# An antibody Fv against a Deinococcus repeat protein

An arginine stands just past a run of three glycines, a long, charged side chain beside a stretch of bare backbone. It marks a site made mostly of loops on our target, a WD40/YVTN/BNR-like repeat-containing protein from Deinococcus.

Target sequence: MVRERDGAGVFRTADGQDWTHLSDATAGASVLAAGPQPALYALDAQGLLVSPDGVTWTRRPDAPRGVHLDVHPDSGVLFLAGPDGAFRSTNQGRTWTSLALPEGARLIAVSPQNGDQLIAVGLSGAVYRSANGGGRWQ

Starting Fv: VH: QVQLQQSGAELMKPGASVKISCKATGYTFTDYHMEWVKQRPGHGLEWIGEIIIESLNTNYNEKFKGKATFTADTSSNTAYMQLSSLTSEDSAVYYCARNVYGDSNEMDYWGQGTSVTVSS VL: DIKMTQSPSSMYASLGERVTITCKASQDVHGFLSWFQQKPGKSPKTLIYRSSNLFDGVPSRFSGSGSGQDYSLTISSLEYEDMGIYYCLQLFRDPATFGSGTKLEIK

A model of the two together, with the target as the first chain:
């Protein structure tokens, strides 16, 4: 389990009680997430950072602007919500597909039971649902 | 070149089931969705649903739930649609179509169609 | 379901004429609208996606426009090979729904 603690960097724990400091590279991040492969994700003001181990972090220059992200726990598919809409990556943020949301998004979530079922919250506050991985929204 | 090759015409009796195939070539099969469309004279085109090849999850038009079942075989790059409990209402041309997932949300390439005729 | 109403249902036009076909959605589809051409005995072929984007290999005489509930397909100068049936499709909301079609014939 990997968590950022009050902007002090990234820490790791096996039991939720003892924490090992790994990196300060994400100290300004607003969002932190972990994928099923050794892939950790952070969002800061400059965009998306990715790390295999929480120690070395690499910027994803082609990632869209994002304010929220979610990762499917089995497939590792990454979803990003931001002012320009919603986005999906199957390769740890290296390339992105724009999802057909009609506005910018502040939140996106993927069902752990079905990686093609999504909920997004638009900047307007509207709630959108998809049953096809973000190709169409209701 | 992207191609979707569908199985041949079917003449069926009421109450039977039929399975239509759609073999994809010329692209990475798992990168796209496969859509299924019904065309009946006088009733236009109807979207039946889709299969998301990467996950094999399905999404059906409510009108066709229980009628149509989608599957795919990623080793042969072939999508399938089974129609059950056939009636004369199921007599139509059925198309598979590839959906360009996400960016355009678009049915870009279509199969040649499979005619299904259900005898009375 | 979103109902897609195409107009006209059929028409005759002369070679070189400007032709406009319209599609009205029963609710806002946010530009997620496509246009297809179908010739007799053939499968549909994509012309326009996302209301105004020309699909690869489609002649530039085709264009799409519109927003909200109201969309149109325009052929700037009709050619003989443009005969066929034209359909719109909304891809905003499940179930995806087609217009009833517009049959275009050349005099």
């Amino acid at each position: 389990m990997v968590r950022e603690r009050d902007g002090a960097g990234v820490f790791r724990t096996a039991d939720g009680q003892d924490w090992t400091h790994l990196s300060d590279a994400t100290a300004g991040a607003s969002v932190l997430a972990a994928g099923p492969q050794p892939a950790l994700y952070a969002l800061d003001a400059q965009g998306l950072l990715v790390s295999p181990d929480g120690v070395t972090w690499t910027r994803r220059p082609d990632a869209p602007r994002g304010v929220h992200l979610d990762v499917h726990p089995d497939s590792g598919v990454l979803f990003l919500a931001g002012p320009d809409g919603a986005f999906r990556s199957t390769n740890q943020g290296r390339t992105w597909t724009s999802l057909a949301l009609p506005e910018g998004a502040r939140l996106i979530a993927v069902s752990p039971q079905n990686g093609d079922q999504l909920i997004a919250v638009g900047l307007s506050g509207a709630v959108y649902r998809s049953a096809n991985g973000g190709g169409r929204w209701q | 070149q992207v191609q979707l090759q569908q199985s041949g015409a079917e003449l069926m009796k009421p109450g039977a089931s039929v399975k239509i195939s759609c073999k994809a070539t010329g692209y990475t099969f798992t990168d796209y969705h496969m859509e299924w469309v019904k065309q009946r004279p006088g009733h236009g085109l109807e979207w039946i649903g889709e299969i998301i090849i990467e996950s094999l999850n399905t999404n059906y038009n409510e009108k066709f739930k229980g009628k149509a079942t989608f599957t795919a075989d990623t080793s042969s790059n072939t999508a399938y649609m089974q129609l059950s409990s056939l009636t004369s209402e199921d007599s139509a041309v059925y198309y598979c179509a590839r959906n360009v997932y996400g960016d355009s949300n678009e049915m870009d390439y279509w199969g040649q169609g499979t005619s299904v005729t259900v005898s009375s | 379901d979103i109902k897609m109403t195409q107009s006209p249902s059929s028409m005759y036009a002369s070679l070189g004429e400007r032709v406009t076909i319209t599609c009205k959605a029963s609710q806002d589809v946010h530009g997620f609208l496509s246009w297809f051409q179908q010739k007799p005995g053939k499968s549909p072929k994509t012309l326009i996606y996302r209301s105004s984007n020309l699909f690869d290999g489609v002649p530039s005489r085709f264009s799409g426009s519109g927003s909200g509930q109201d969309y149109s397909l325009t052929i700037s100068s009709l050619e003989y090979e443009d005969m066929g049936i034209y359909y719109c499709l909304q891809l905003f909301r499940d179930p995806a729904t087609f217009g009833s079609g517009t049959k275009l014939e050349i005099k």

Every structure and every change in binding here is computed, and none is measured. Numbering runs sequentially along each chain, without an antibody numbering scheme. Each round alters the parent, the best design so far.

## 1. Heavy-chain N57S / light-chain F92W

Heavy-chain Asn57 hydrogen-bonds to target Asn114 and Asp116. Light-chain Phe92 rests on target Pro102 and pairs backbones with Trp137. Could these replacements boost binding?

Result: No, predicted binding drops sharply, and no reliable pose emerges. Serine may be too short to bridge two partners, or tryptophan too bulky.

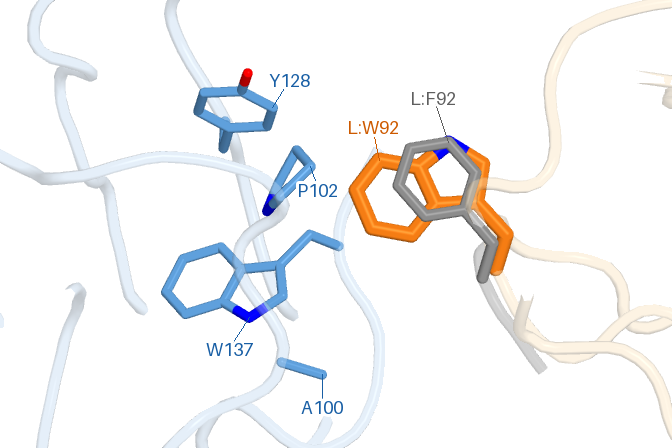
Light-chain F92W near Ala100, Pro102, Tyr128 and Trp137, with the old side chain gray, the new one orange and target residues blue. Only one of the repeated predictions is pictured each time, with dashes for its possible hydrogen bonds; the text follows the consensus of the predictions, so the two can differ.

## 2. Heavy-chain I52T/G102F

Heavy-chain Ile52 lies against target Asp116 and Asn132, while heavy-chain Gly102 grazes target Thr97 through Ala100. Is this variant worth pursuing?

Result: No, it is predicted to bind far worse, and its placement is uncertain. Threonine offers less nonpolar surface, and a phenyl ring may not fit where glycine sits.

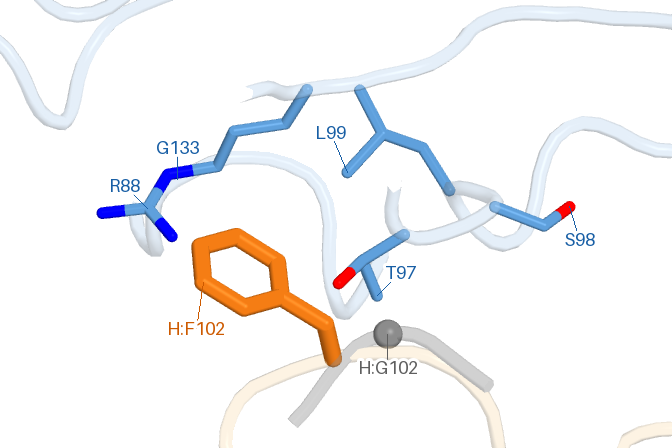
Heavy-chain G102F with target Arg88, Thr97, Ser98, Leu99 and Gly133.

## 3. Heavy-chain Y101D / light-chain F32W

Heavy-chain Tyr101 contacts target Arg88, Thr97 and Gly133, hydrogen-bonding to Arg88 and the Gly133 backbone. Light-chain Phe32 leans on target Ala100. Does the variant gain or lose affinity?

Result: It loses predicted affinity, and no dependable pose is found. Aspartate could complement an arginine, but probably cannot replace the ring's broad contact. The tryptophan may also contribute.

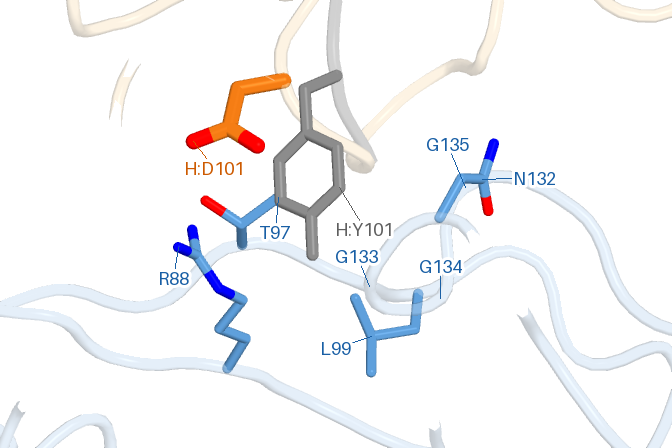
Heavy-chain Y101D, laid onto the parent's pose, with target Arg88, Thr97 and Gly133.

## 4. Heavy-chain H33N/N105T

Heavy-chain His33 presses on target Asn132, and heavy-chain Asn105 hydrogen-bonds to the backbone of target Gly135. Does the Fv attach better afterward?

Result: Yes, it is predicted to attach better, and becomes the parent. Yet heavy-chain Asn33 only brushes target Asn132, and heavy-chain Thr105 has no lasting contact.

The gain may come from neighbors resettling. Heavy-chain Asn59 now hydrogen-bonds to the backbone of target Ala131. Heavy-chain Tyr101 trades its bond to target Arg88 and contact with Thr97 for packing and a hydrogen bond at Asp116. Heavy-chain Glu54 loses its salt bridge to target Arg88.

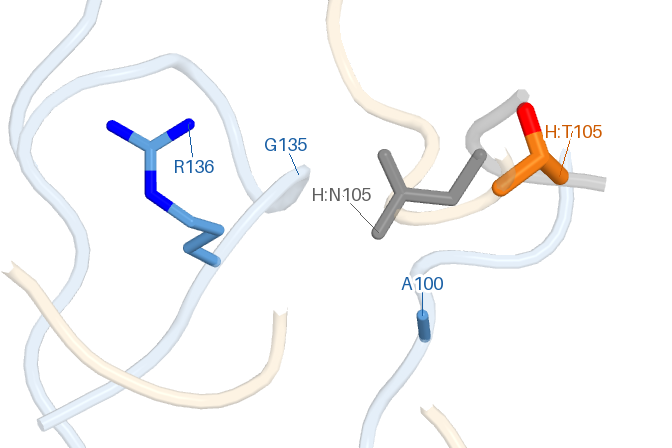
Heavy-chain N105T with target Ala100, Gly135 and Arg136.

## 5. Heavy-chain E35W / light-chain H30F

Heavy-chain Glu35 lies at the fringe of target Arg136, and light-chain His30 sits against target Pro102. Could two new aromatic side chains strengthen binding?

Result: No, computed binding is much weaker, with no trustworthy pose. Tryptophan removes a negative charge near the arginine and may crowd it, though the light-chain replacement could also be responsible.

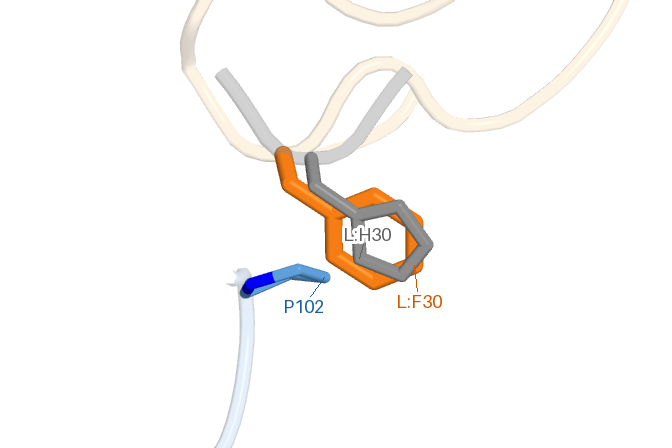
Light-chain H30F beside target Pro102.

## 6. Heavy-chain Y101L / light-chain F32Y

Heavy-chain Tyr101 now contacts target Arg88, Asp116, Asn132 and Gly133, with a hydrogen bond to Asp116. Light-chain Phe32 still meets target Ala100. Is this pair worth keeping?

Result: No, it is expected to bind far worse, and the pose is unresolved. Leucine has neither a flat face nor a hydroxyl, which plausibly matters among such polar neighbors.

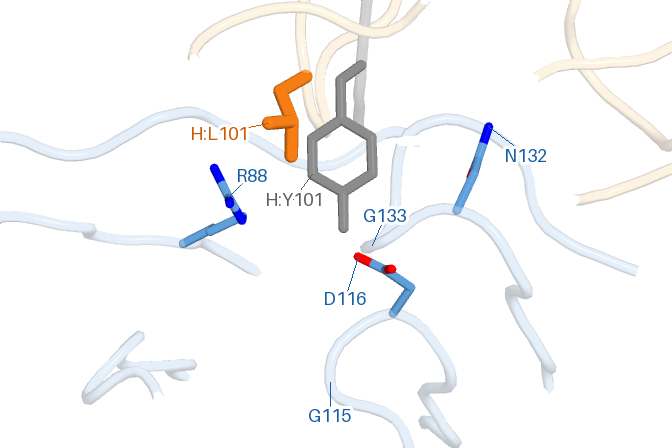
Heavy-chain Y101L with target Arg88, Asp116, Asn132 and Gly133.

## 7. Heavy-chain Y101L / light-chain R93K

The same leucine comes with lysine in place of light-chain Arg93, which lies along target Gln138. Does affinity rise or fall?

Result: Predicted affinity falls steeply, again without a reliable pose. Lysine preserves the charge, so suspicion falls on the recurring leucine, although it is never tested alone.

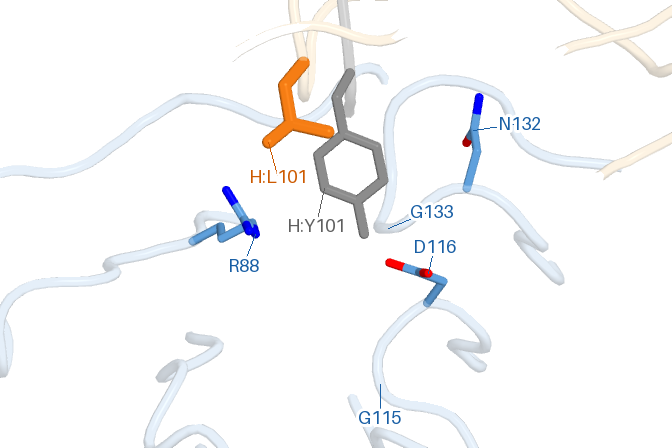
Heavy-chain Y101L among target Arg88, Gly115, Asp116, Asn132 and Gly133.

## 8. Heavy-chain N99A/D103S

Heavy-chain Asn99 has no persistent target contact, and heavy-chain Asp103 only skims target Gly135 in this parent. Do smaller side chains help the Fv attach?

Result: Yes, modelled attachment improves, and both carry forward. Heavy-chain Ala99 still makes no steady contact, while heavy-chain Ser103 lightly touches target Thr97 through Ala100, Gly134 and Gly135. Light-chain Asp94 gains a backbone hydrogen bond with target Trp137. A smaller, uncharged CDR-H3 tip may settle more easily between these loops, but neither replacement can take sole credit.

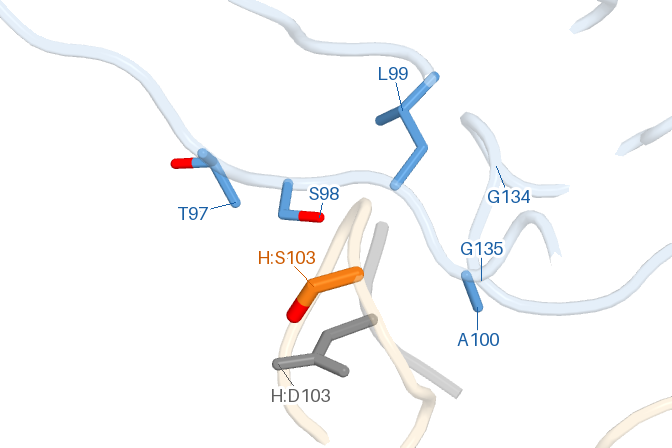
Heavy-chain D103S with target Thr97 through Ala100, Gly134 and Gly135.

## 9. Heavy-chain S103N / light-chain H30W

Heavy-chain Ser103 sits lightly between those two target loops, and light-chain His30 touches target Pro102. Could larger side chains boost binding?

Result: No, predicted binding is far poorer, and the Fv docks differently. Heavy-chain Asn103 contacts target Arg129 through Ala131, Arg136 and Gln138, forming several hydrogen bonds. Light-chain Trp30 lands on target Arg88, Thr97 and Leu99. The original pose may lack room for them, and new contacts need not mean a better fit.

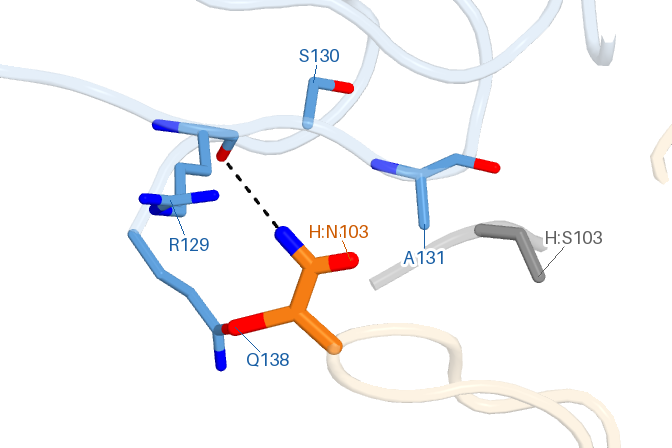
Heavy-chain S103N, the old binder laid onto the new pose, with target Arg129, Ser130, Ala131 and Gln138.

## 10. Heavy-chain I52F/Y101G

Heavy-chain Ile52 and Tyr101 both press against target Asp116 and Asn132. Is moving the aromatic bulk between them worthwhile?

Result: No, the variant is predicted to bind much worse and has no convincing pose. Glycine removes the tyrosine's side-chain contacts, and phenylalanine probably cannot supply them from another loop.

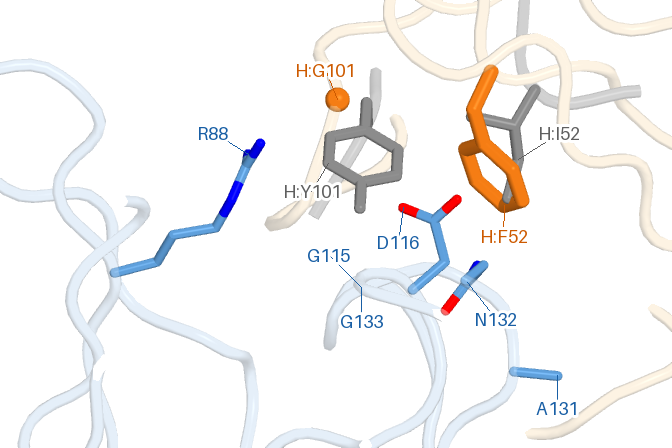
Heavy-chain I52F/Y101G with target Arg88, Asp116, Asn132 and Gly133.

## 11. Heavy-chain S55D / light-chain R93M

Heavy-chain Ser55 hydrogen-bonds to target Asp116, and light-chain Arg93 now bonds to the backbone of target Gln138. Is affinity gained or lost?

Result: Much predicted affinity is lost, and the pose is undetermined. The new aspartate would face another negative charge, while methionine lacks arginine's hydrogen-bond donors. Either could be costly.

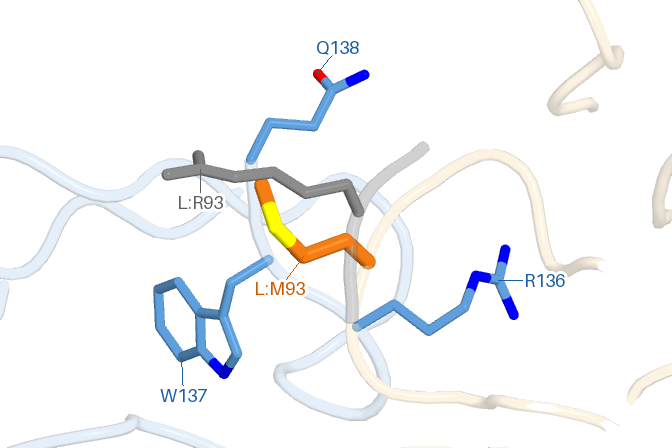
Light-chain R93M with target Arg136, Trp137 and Gln138.

## 12. Heavy-chain I52N / light-chain F92V

Heavy-chain Ile52 covers target Asp116 and Asn132. Light-chain Phe92 contacts target Pro102 and the Trp137 backbone. Does this variant attach better?

Result: No, it is predicted to attach far less well, with no settled pose. Both replacements shed nonpolar surface. Polar target residues can still offer surfaces for packing, which isoleucine may fit especially well.

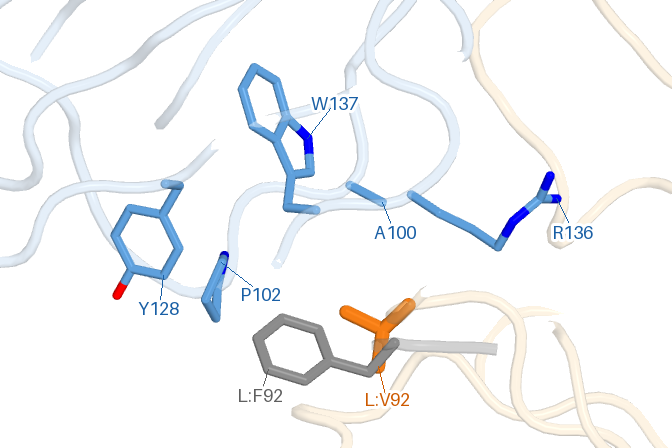
Light-chain F92V with target Ala100, Pro102, Tyr128 and Trp137.

## 13. Heavy-chain G102A / light-chain F92Y

Heavy-chain Gly102 skims target Ser98, Leu99 and Asn132 through Gly135. Light-chain Phe92 retains its contacts with target Pro102 and Trp137. Could an added methyl and hydroxyl boost binding?

Result: No, they likely reduce computed binding. Heavy-chain Ala102 makes only glancing contacts. Light-chain Tyr92 stays on target Pro102, but both it and light-chain Asp94 lose their backbone bonds to target Trp137. Heavy-chain Glu50 also stops packing against target Asn132. Even small additions may push the backbones out of alignment.

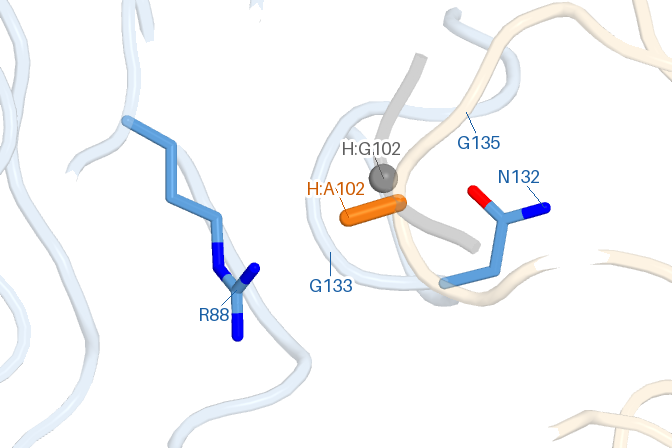
Heavy-chain G102A with target Arg88, Asn132, Gly133 and Gly135.

## 14. Heavy-chain I53L/T105N

Heavy-chain Ile53 has no regular target contact, while heavy-chain Thr105 by now hydrogen-bonds to target Asn132. Is this pair, which restores the original asparagine, worth pursuing?

Result: Yes, it is predicted to bind better and becomes the parent. Heavy-chain Leu53 makes no steady contact, but heavy-chain Asn105 packs against target Gly135 and Arg136, hydrogen-bonding to the latter. Heavy-chain Gly102 gains a backbone bond with target Gly135, and light-chain Phe92 gains packing on target Trp137. Heavy-chain Glu50 loses packing on target Asn132.

Removing this asparagine accompanied a gain in round 4, so its value may depend on its surroundings, or the partner replacements may drive the gains.

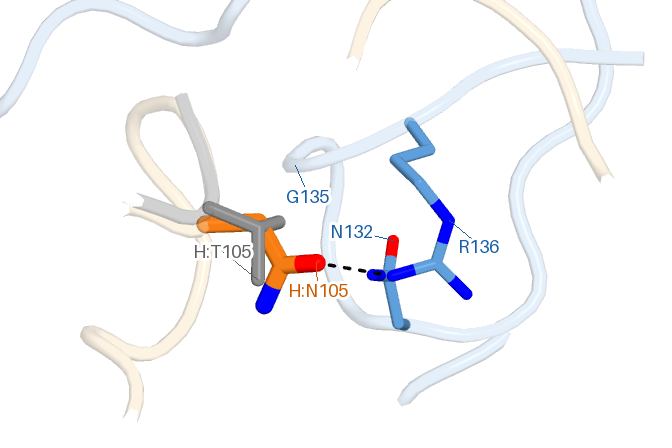
Heavy-chain T105N with target Asn132, Gly135 and Arg136.

## 15. Heavy-chain S103T / light-chain R93Y

Heavy-chain Ser103 now pairs backbones with target Ala100, and light-chain Arg93 bonds to the backbone of target Gln138. Does the variant gain or lose affinity?

Result: It loses predicted affinity. Both bonds disappear, leaving heavy-chain Thr103 grazing the nearby loops and light-chain Tyr93 brushing target Arg136 and Trp137. Light-chain Asp94 loses packing on target Arg136, though heavy-chain Glu50 regains it on target Asn132. Threonine's branch may hinder close approach, and tyrosine seems a poor substitute for flexible arginine.

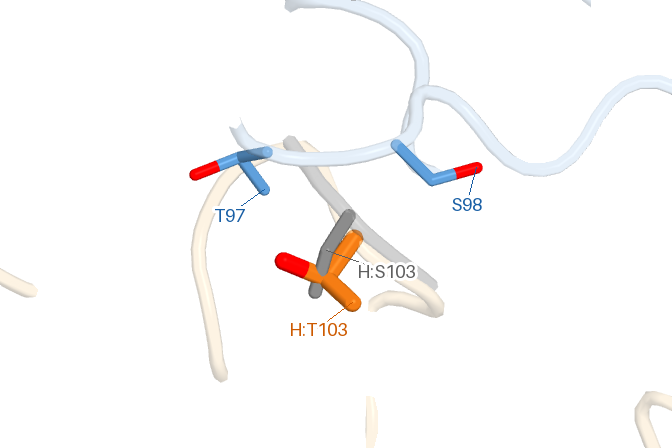
Heavy-chain S103T beside target Thr97 and Ser98.

## 16. Heavy-chain E50R/N105G

Heavy-chain Glu50 forms a salt bridge with target Arg136 and a hydrogen bond with Asn132. Heavy-chain Asn105 contacts target Gly135 and Arg136. Does the Fv attach better after these replacements?

Result: No, predicted attachment is far weaker, with no credible pose. Reversing the charge probably repels target Arg136, while glycine removes another of its partners.

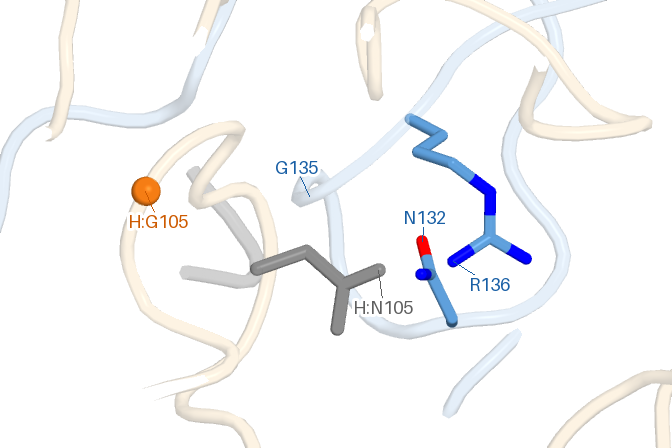
Heavy-chain N105G, laid onto the parent's pose, with target Asn132, Gly135 and Arg136.

## What this target wants

The best design comes from round 14 and carries heavy-chain H33N/I53L/N99A/D103S. It is predicted to bind far better than the start, with a confidently modelled interface.

Final Fv: VH: QVQLQQSGAELMKPGASVKISCKATGYTFTDYNMEWVKQRPGHGLEWIGEIILESLNTNYNEKFKGKATFTADTSSNTAYMQLSSLTSEDSAVYYCARAVYGSSNEMDYWGQGTSVTVSS VL: DIKMTQSPSSMYASLGERVTITCKASQDVHGFLSWFQQKPGKSPKTLIYRSSNLFDGVPSRFSGSGSGQDYSLTISSLEYEDMGIYYCLQLFRDPATFGSGTKLEIK

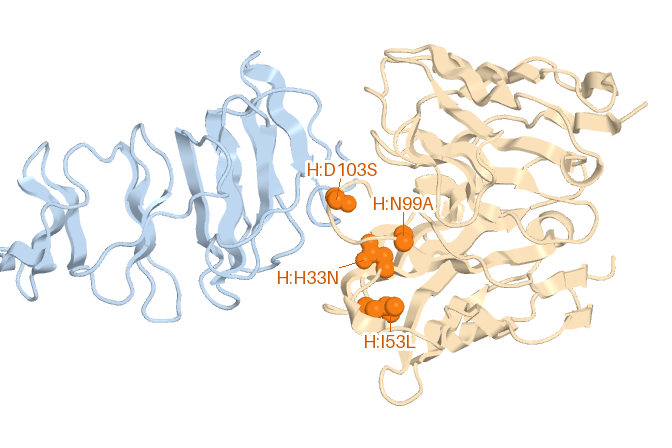
The final complex, target pale blue and binder pale orange, with side chains that differ from the start as orange spheres.

The predictions favor flanking target Arg136 with acids, heavy-chain Glu50 and light-chain Asp94, supported by heavy-chain Trp47 and Asn105. Around target Asp116 and Asn132, they favor neutral hydrogen-bond donors at heavy-chain Ser55 and Asn57, the branched hydrocarbon of Ile52, and the ring and hydroxyl of Tyr101. Heavy-chain Asn59 bonds to the neighboring backbone.

Where the target offers backbone, small residues fare best, with heavy-chain Gly102 and Ser103 pairing with target Gly135 and Ala100. Light-chain His30, Phe32 and Phe92 supply modest rings over target Ala100 and Pro102, while light-chain residues 92 to 94, including Arg93, hydrogen-bond along target Trp137 and Gln138.

Since replacements always come in pairs, individual preferences remain inferences. The predictions argue against enlarging those rings or the small CDR-H3 residues, removing heavy-chain Tyr101, and placing like charges opposite target Asp116 or Arg136. They favor preserving the main contacts and adjusting the loosely engaged residues around them.